Biochemist: A tryptophan sits just before the end of our target, an 8-oxo-dGTP diphosphatase from Bacillota.

The target is: MVRLRQMAAAFLANGEDLLLMKRAETRELAPGLWAPVGGHLEPAELNDPAAACLREIWEETGIRPERLADFKLRYIISRLRGAEIRLQYIYFGRTLDRFFHPTGEGELHWIPAAQALSLEMAPTSRLLLEHYRRTGKENGAIYIGTMAAAPDGRHPLVSWAELSDWE

The starting minibinder, 72 residues long, is: HDSFKLVIDIKELLEKLASGDSNDEQAAEILLQLLQIIQKLMKNGGSNEEVRHAFKVIARFMRKISARFAQR

Structure prediction before any mutation:
Amino acid sequence: MVRLRQMAAAFLANGEDLLLMKRAETRELAPGLWAPVGGHLEPAELNDPAAACLREIWEETGIRPERLADFKLRYIISRLRGAEIRLQYIYFGRTLDRFFHPTGEGELHWIPAAQALSLEMAPTSRLLLEHYRRTGKENGAIYIGTMAAAPDGRHPLVSWAELSDWE
Amino acid sequence: HDSFKLVIDIKELLEKLASGDSNDEQAAEILLQLLQIIQKLMKNGGSNEEVRHAFKVIARFMRKISARFAQR
Repeated sequence: MVRLRQMAAAFLANGEDLLLMKRAETRELAPGLWAPVGGHLEPAELNDPAAACLREIWEETGIRPERLADFKLRYIISRLRGAEIRLQYIYFGRTLDRFFHPTGEGELHWIPAAQALSLEMAPTSRLLLEHYRRTGKENGAIYIGTMAAAPDGRHPLVSWAELSDWE
Repeated sequence: HDSFKLVIDIKELLEKLASGDSNDEQAAEILLQLLQIIQKLMKNGGSNEEVRHAFKVIARFMRKISARFAQR
């Protein structure tokens, strides 16, 4: 029996900083690791990952959609974990200010973007940010990718494809 | 070649999904098979035109699957 697990998350920028959460050690997914703000899609949101992402941003930070600029889907990444397919819709955007109201989901920090890859992140987030810095930042396209083990079995591999006709 | 055969398998699975006869569980199983085939393509040669095409088709399908769930 196959399960489909859908999540949405956002890398929010203000100036040269990214808003990242150090997830609480009690969280089911990626405990203690740094992550963008986000969470699972609710049943009513399965056709609208943007709405899910905006809800998670508001719940975790208090930032409302009208305080965001250039909020866009940039990445869709999939991972196969046993009988579970994980899909993540990853948005990027900018905030108009730096204030936020933290929740109990973890600790929020403005991290210089140049320093983000030195943090302990899940492989999907790390590989995505690496691609963003090399290609995606200068390109307005949406990318889809799948994470798999490399042939040597020792490191993750992701393959990205540009989507030019997503609408 | 192995890559060519895998692309044919992807096309057949996508045609099953496009028919609209699958229930949600069957559609999820087909999606799982598609992801497994794409992972094989990635291991055999990385990104190529077949992989990019498969991702485009899968992305469109994921939108349709999400729409089916949202109407429940």

Structural biologist: However plausible, these structures and binding effects are predictions, not measurements.

Biochemist: The first round swaps the binder's isoleucine 65 to lysine and alanine 67 to aspartate, in helix 3. Should I expect a better binder?

Structural biologist: The start has no reliable docking position, so its contacts are unknown. The prediction is a worse binder, still unplaced, with neither swap singled out. The start remains the parent sequence, which only an improvement replaces.

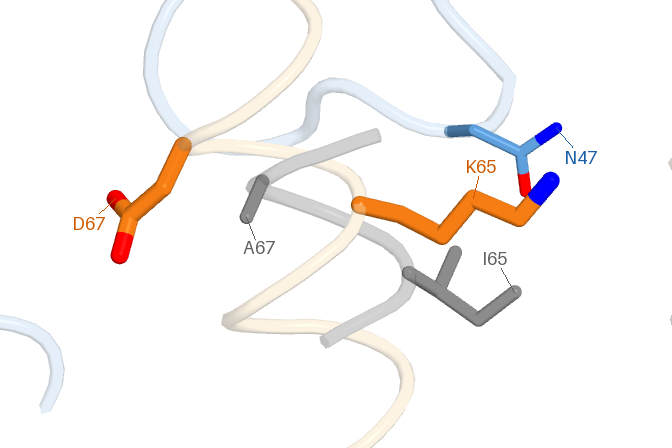
Isoleucine 65 to lysine and alanine 67 to aspartate with target Asn47, the old binder overlaid on the new pose (old side chains gray, new orange, target residues blue). In every panel, a dashed line is a polar contact in that particular model; the text counts only contacts that most of the models share.

Biochemist: Does swapping phenylalanine 55 to tyrosine and lysine 56 to arginine, in helix 3, raise, lower or preserve predicted binding?

Structural biologist: It preserves it. Both swaps are chemically conservative, and the binder stays unplaced.

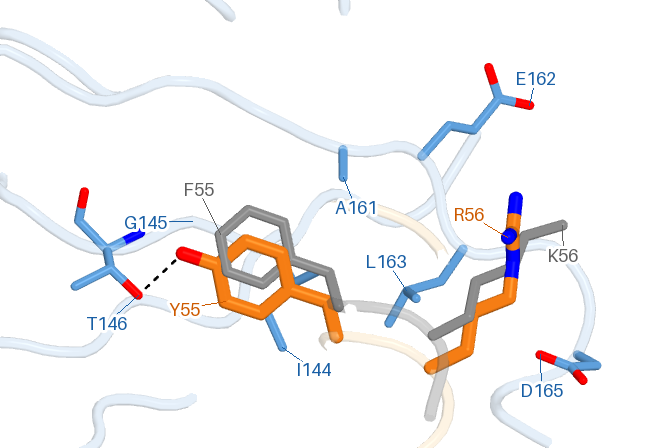
Phenylalanine 55 to tyrosine and lysine 56 to arginine, with target Ile144, Thr146, Ala161 and Leu163.

Biochemist: Is leucine 35 to phenylalanine, in helix 2, predicted to bind worse than the parent sequence?

Structural biologist: Yes, worse, with no dependable interface to explain why.

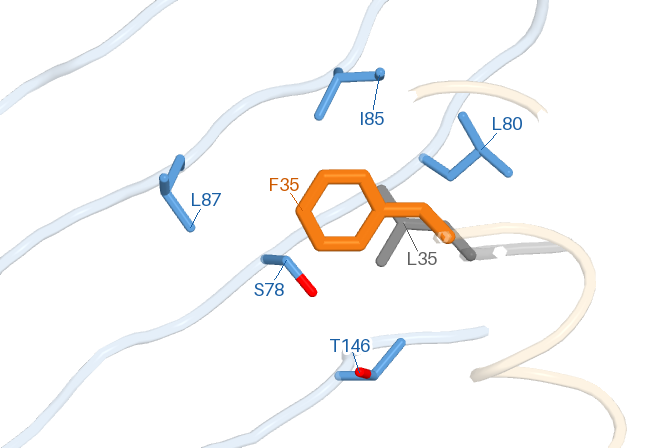
Leucine 35 to phenylalanine, with target Ser78, Leu80 and Ile85.

Biochemist: Would methionine 62 to glutamate, in helix 3, give me a better binder?

Structural biologist: No, a worse one is predicted, again unplaced. A charge may be unwelcome at this hydrophobic position.

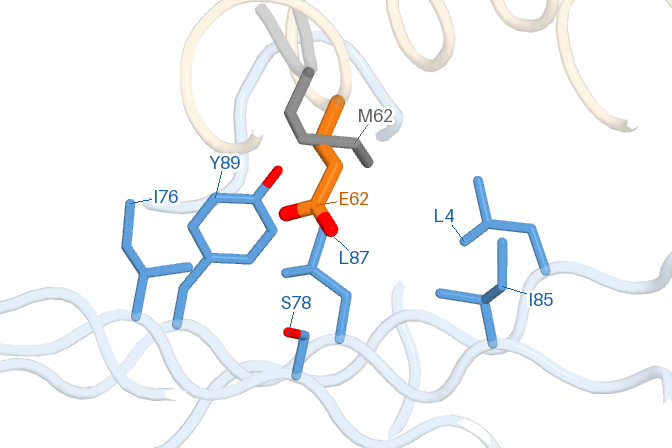
Methionine 62 to glutamate, with target Ile76, Ile85 and Leu87.

Biochemist: What do arginine 52 to glutamate and phenylalanine 69 to leucine, at opposite ends of helix 3, do to binding?

Structural biologist: Together they lower predicted binding. No trustworthy pose emerges, and their effects can't be separated.

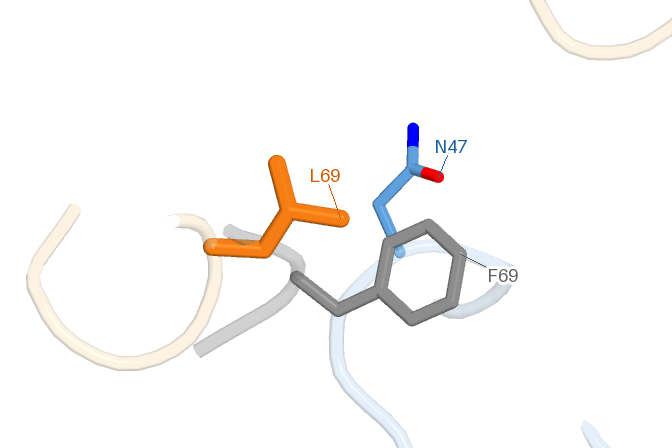
Phenylalanine 69 to leucine with target Asn47, the old binder overlaid on the new pose.

Biochemist: Is alanine 28 to leucine, in helix 2, worse than the parent sequence?

Structural biologist: No, it's predicted to be better, and it carries forward. The binder now docks convincingly, with Leu28 against target Val2 and Leu4. The longer side chain probably reaches a hydrophobic patch that alanine cannot cover.

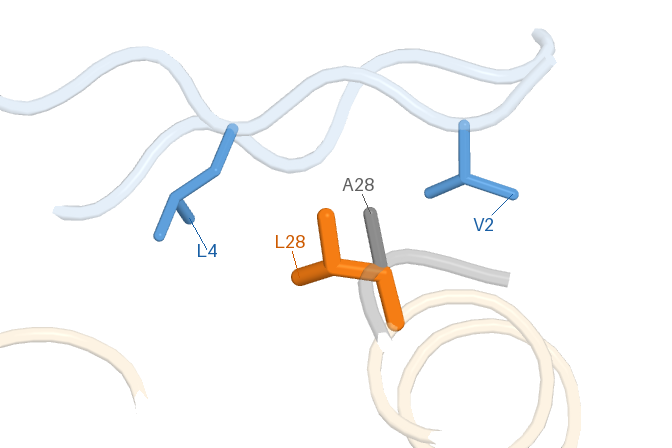
Alanine 28 to leucine, with target Val2 and Leu4.

Biochemist: One turn along, binder Leu32 rests against target Val2, Leu80 and Ile85. Would leucine 32 to asparagine give a better binder?

Structural biologist: No, a worse one in the prediction, and the docking becomes uncertain. A polar amide likely gives up water here without gaining hydrogen bond partners.

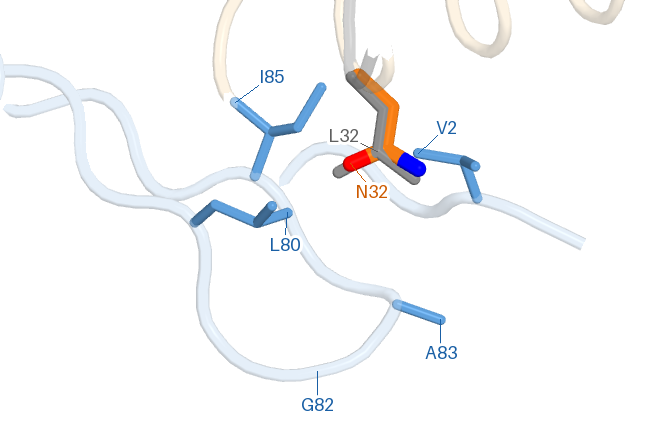
Leucine 32 to asparagine, with target Val2, Leu80 and Ile85.

Biochemist: Binder Arg63, in helix 3, lies against that target tryptophan, Trp166, and hydrogen bonds to its backbone. Does arginine 63 to asparagine raise, lower or preserve binding?

Structural biologist: It lowers predicted binding and leaves no settled pose. Asparagine is probably too short to supply both interactions.

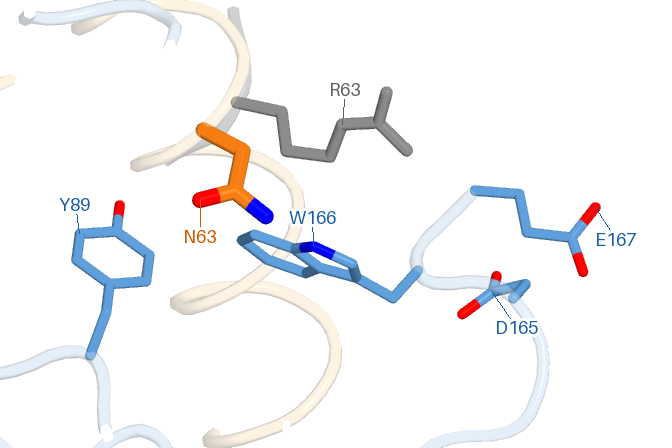
Arginine 63 to asparagine with target Tyr89, Asp165, Trp166 and Glu167, the variant overlaid on the earlier pose.

Biochemist: Starting from those same contacts, is arginine 63 to glycine worse than the parent sequence?

Structural biologist: Yes, it's computed to be worse, and its placement is unreliable too. Both replacements suggest that arginine's reach and hydrogen bonding help anchor the binder.

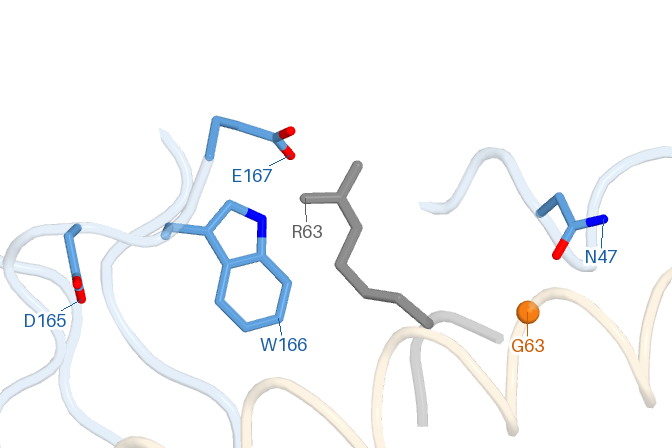
Arginine 63 to glycine, with target Asn47, Asp165, Trp166 and Glu167.

Biochemist: Binder Ala70, near the end of helix 3, contacts target Leu46. Would ordering alanine 70 to glycine get me a better binder?

Structural biologist: Yes, a far better one is predicted, and it becomes the parent sequence. Gly70 only grazes target Leu46 and Asn47, while binder Lys43 gains contact with target Pro151. The binder may settle differently, but these contacts don't explain so large a gain.

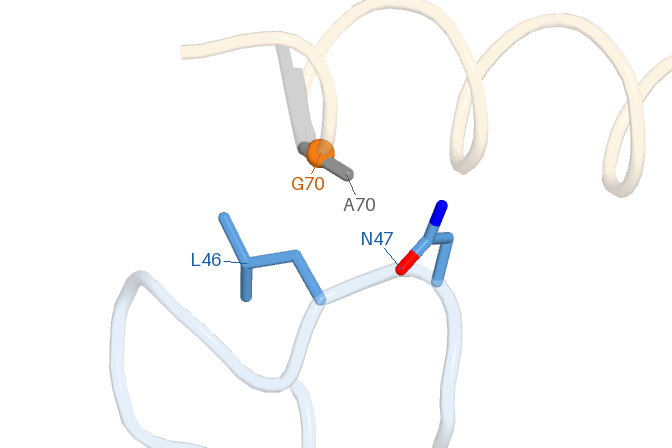
Alanine 70 to glycine, with target Leu46 and Asn47.

Biochemist: Binder Gln36, in helix 2, leans on target Leu80. How does glutamine 36 to arginine affect binding?

Structural biologist: It sharply lowers predicted binding. Arg36 trades that packing for a hydrogen bond to the backbone of target Gly82, and binder Ser66 gains one to target Gln6. Those bonds may not repay the cost of a bulky charge beside a hydrophobic patch.

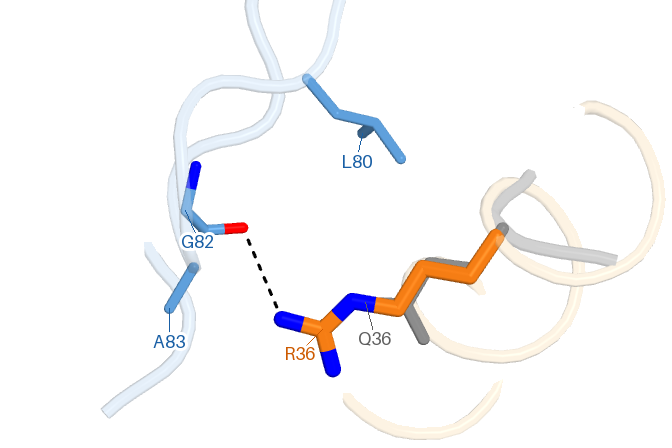
Glutamine 36 to arginine, with target Leu80, Gly82 and Ala83.

Biochemist: Binder Leu35 now sits against target Leu80 and Ile85. Is leucine 35 to phenylalanine worse than this parent sequence?

Structural biologist: Yes, far worse as modelled. The ring adds target Ser78, and new contacts elsewhere include a salt bridge from binder Lys56 to target Asp165. But binder Leu31, Met42 and Lys43 lose target Ile85, Leu157 and Pro151, respectively. In this background, the ring seems to shift the whole interface.

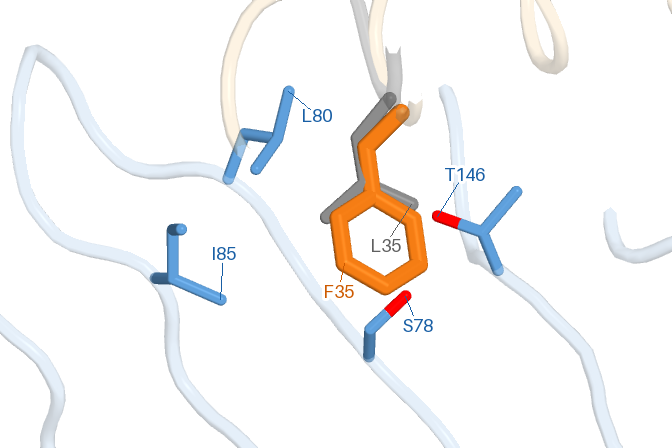
Leucine 35 to phenylalanine, with target Ser78, Leu80, Ile85 and Thr146.

Biochemist: Binder Phe55 covers target Ile144, Gly145, Thr146 and Ala161. Would phenylalanine 55 to leucine give a better binder?

Structural biologist: Yes, a better one is predicted, and the swap stays. Leu55 keeps those partners and adds target Ser159. Binder Lys56 reaches target Leu163, binder Ala59 reaches target Ile144, and binder Ser66 hydrogen bonds to target Gln6, though the binder's Leu31, Gln36 and Met62 lose some packing. A smaller side chain may seat helix 3 better on the target's strands.

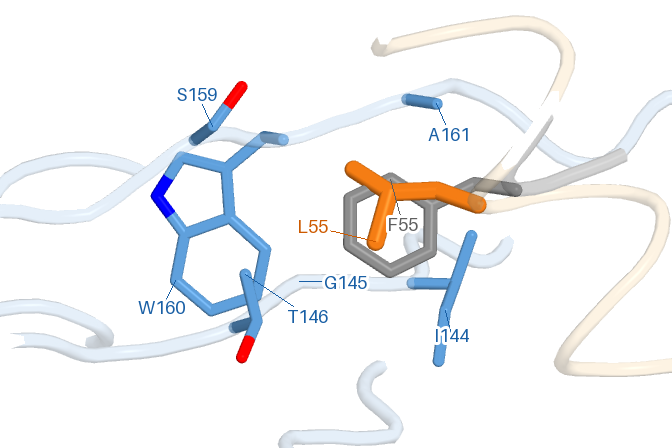
Phenylalanine 55 to leucine, with target Ile144, Gly145, Thr146, Ser159 and Ala161.

Biochemist: One turn along, binder Ala59 touches target Ile144 and Leu163. Does alanine 59 to valine raise, lower or preserve binding?

Structural biologist: It preserves predicted binding, so alanine stays. Valine exchanges target Leu163 for Ile76. Binder Gln36 and Met42 gain packing, but binder Leu55 loses some and Arg63 loses its hydrogen bond. The changes plausibly cancel.

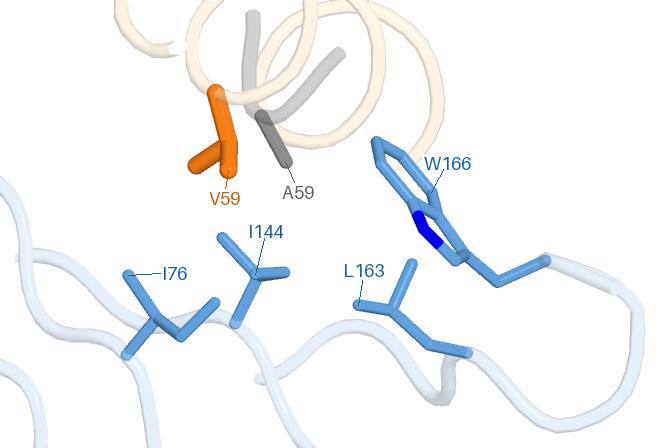
Alanine 59 to valine, with target Ile76, Ile144, Leu163 and Trp166.

Biochemist: Binder Leu32 meets target Val2, Leu80, Ala83 and Ile85, while binder Ser66 hydrogen bonds to target Gln6. Is leucine 32 to alanine with serine 66 to alanine worse than the parent sequence?

Structural biologist: No, it's predicted to be better, and both carry forward. Ala32 keeps those partners except target Ala83, and Ala66 bonds to target Gln6 through its own backbone. Binder Leu28, Leu35 and Met42 gain target Ile85, Ser78 and Met147, respectively, while binder Lys43 loses target Pro151 and binder Leu55 loses target Ile144. Helix 2 may nestle closer, but this round can't credit either swap alone.

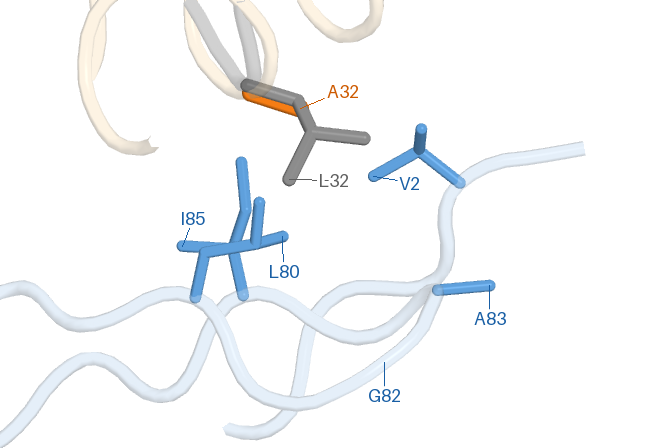
Leucine 32 to alanine, with target Val2, Leu80, Ala83 and Ile85.

Biochemist: Binder Arg52 lies along target Trp160 and Ala161. Would arginine 52 to lysine give a better binder?

Structural biologist: No, an equivalent one is expected, so arginine stays. Lysine retains only target Ala161, suggesting that the contact with target Trp160 adds little.

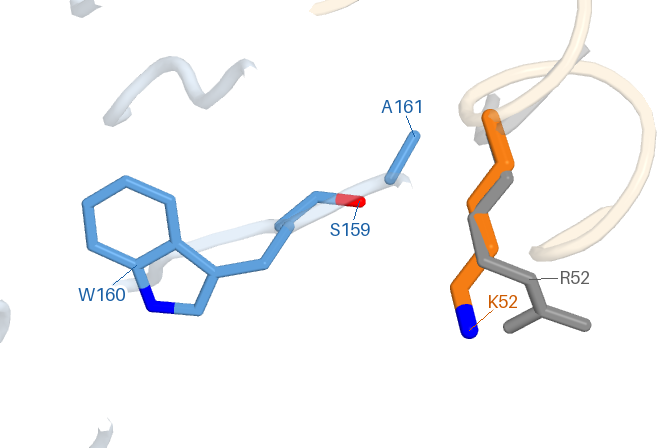
Arginine 52 to lysine, with target Ser159, Trp160 and Ala161.

Biochemist: Binder Gly70 now just brushes target Pro43 and Leu46. What does glycine 70 to methionine do to binding?

Structural biologist: Predicted binding is preserved, and glycine stays. Methionine reaches target Ala44, Leu46 and Asn47 without evident benefit. Since it fits, small size alone is unlikely to explain glycine's advantage over alanine.

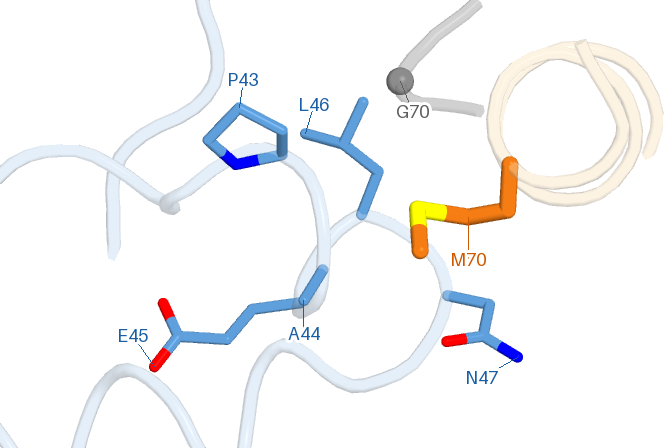
Glycine 70 to methionine with target Pro43 through Asn47, the old binder overlaid on the new pose.

Biochemist: Binder Leu35 contacts target Ser78, Leu80 and Ile85, and binder Ala67 touches target Asn47. Is leucine 35 to phenylalanine with alanine 67 to lysine worse than the parent sequence?

Structural biologist: No, they're predicted to be comparable, and neither swap is kept. Phe35 exchanges target Leu80 for Arg79, and Lys67 still meets target Asn47. Binder Gln36 regains target Leu80, but binder Gln39 loses its hydrogen bond to target Met147, and binder Leu55 and Lys56 lose some packing. Either the lysine or the changed parent sequence could make the ring tolerable here.

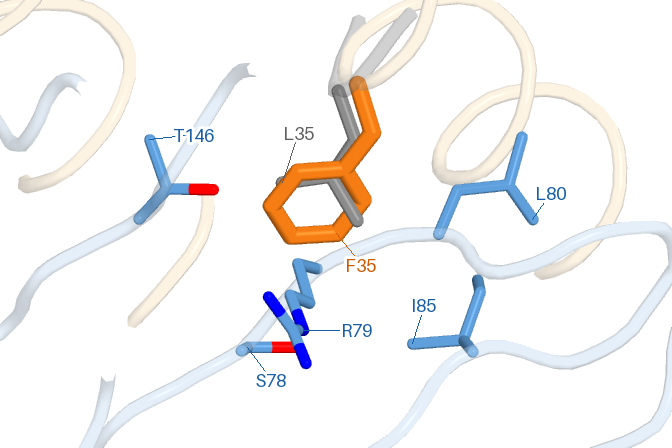
Leucine 35 to phenylalanine, with target Ser78, Arg79, Leu80 and Ile85.

Biochemist: Which design comes out best overall?

Structural biologist: The one combining alanine 28 to leucine, leucine 32 to alanine, phenylalanine 55 to leucine, serine 66 to alanine and alanine 70 to glycine. Its interface is confidently modelled, and its predicted binding is far better than the start's.

Its sequence is: HDSFKLVIDIKELLEKLASGDSNDEQALEILAQLLQIIQKLMKNGGSNEEVRHALKVIARFMRKIAARFGQR

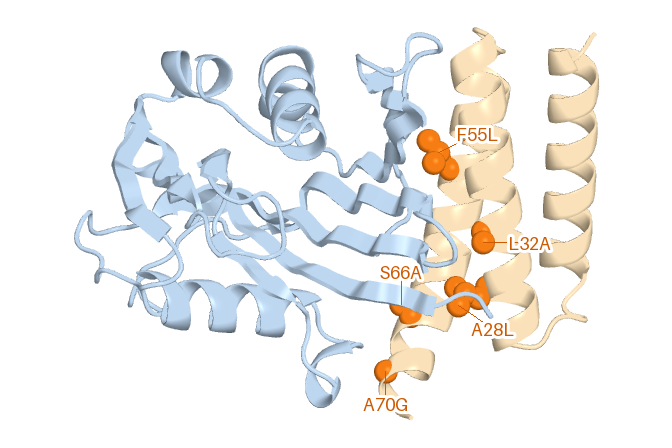
The whole final complex, target pale blue and binder pale orange, with side chains that differ from the start as orange spheres.

Biochemist: So what does this target want from a binder?

Structural biologist: The predictions favor a largely hydrophobic face across two helices. On helix 2, that means leucines at 28 and 35, with alanine sufficient at 32, covering target Val2, Leu4, Leu80 and Ile85. Binder Gln39 bonds to the backbone of target Met147, and binder Met42 spans the strands around target Thr146 and Leu157, though neither is varied.

On helix 3, they favor leucine over phenylalanine at 55, a small nonpolar residue at 59, and methionine at 62 against target Ile85 and Leu87. They also favor arginine at 63 for target Trp166, and glycine or methionine at 70.

They argue against asparagine at 32, arginine at 36, glutamate at 62 and short replacements at 63. Phenylalanine at 35 is at best tolerated. Added contacts alone don't ensure better predicted binding, so judge each swap by what happens along both helices.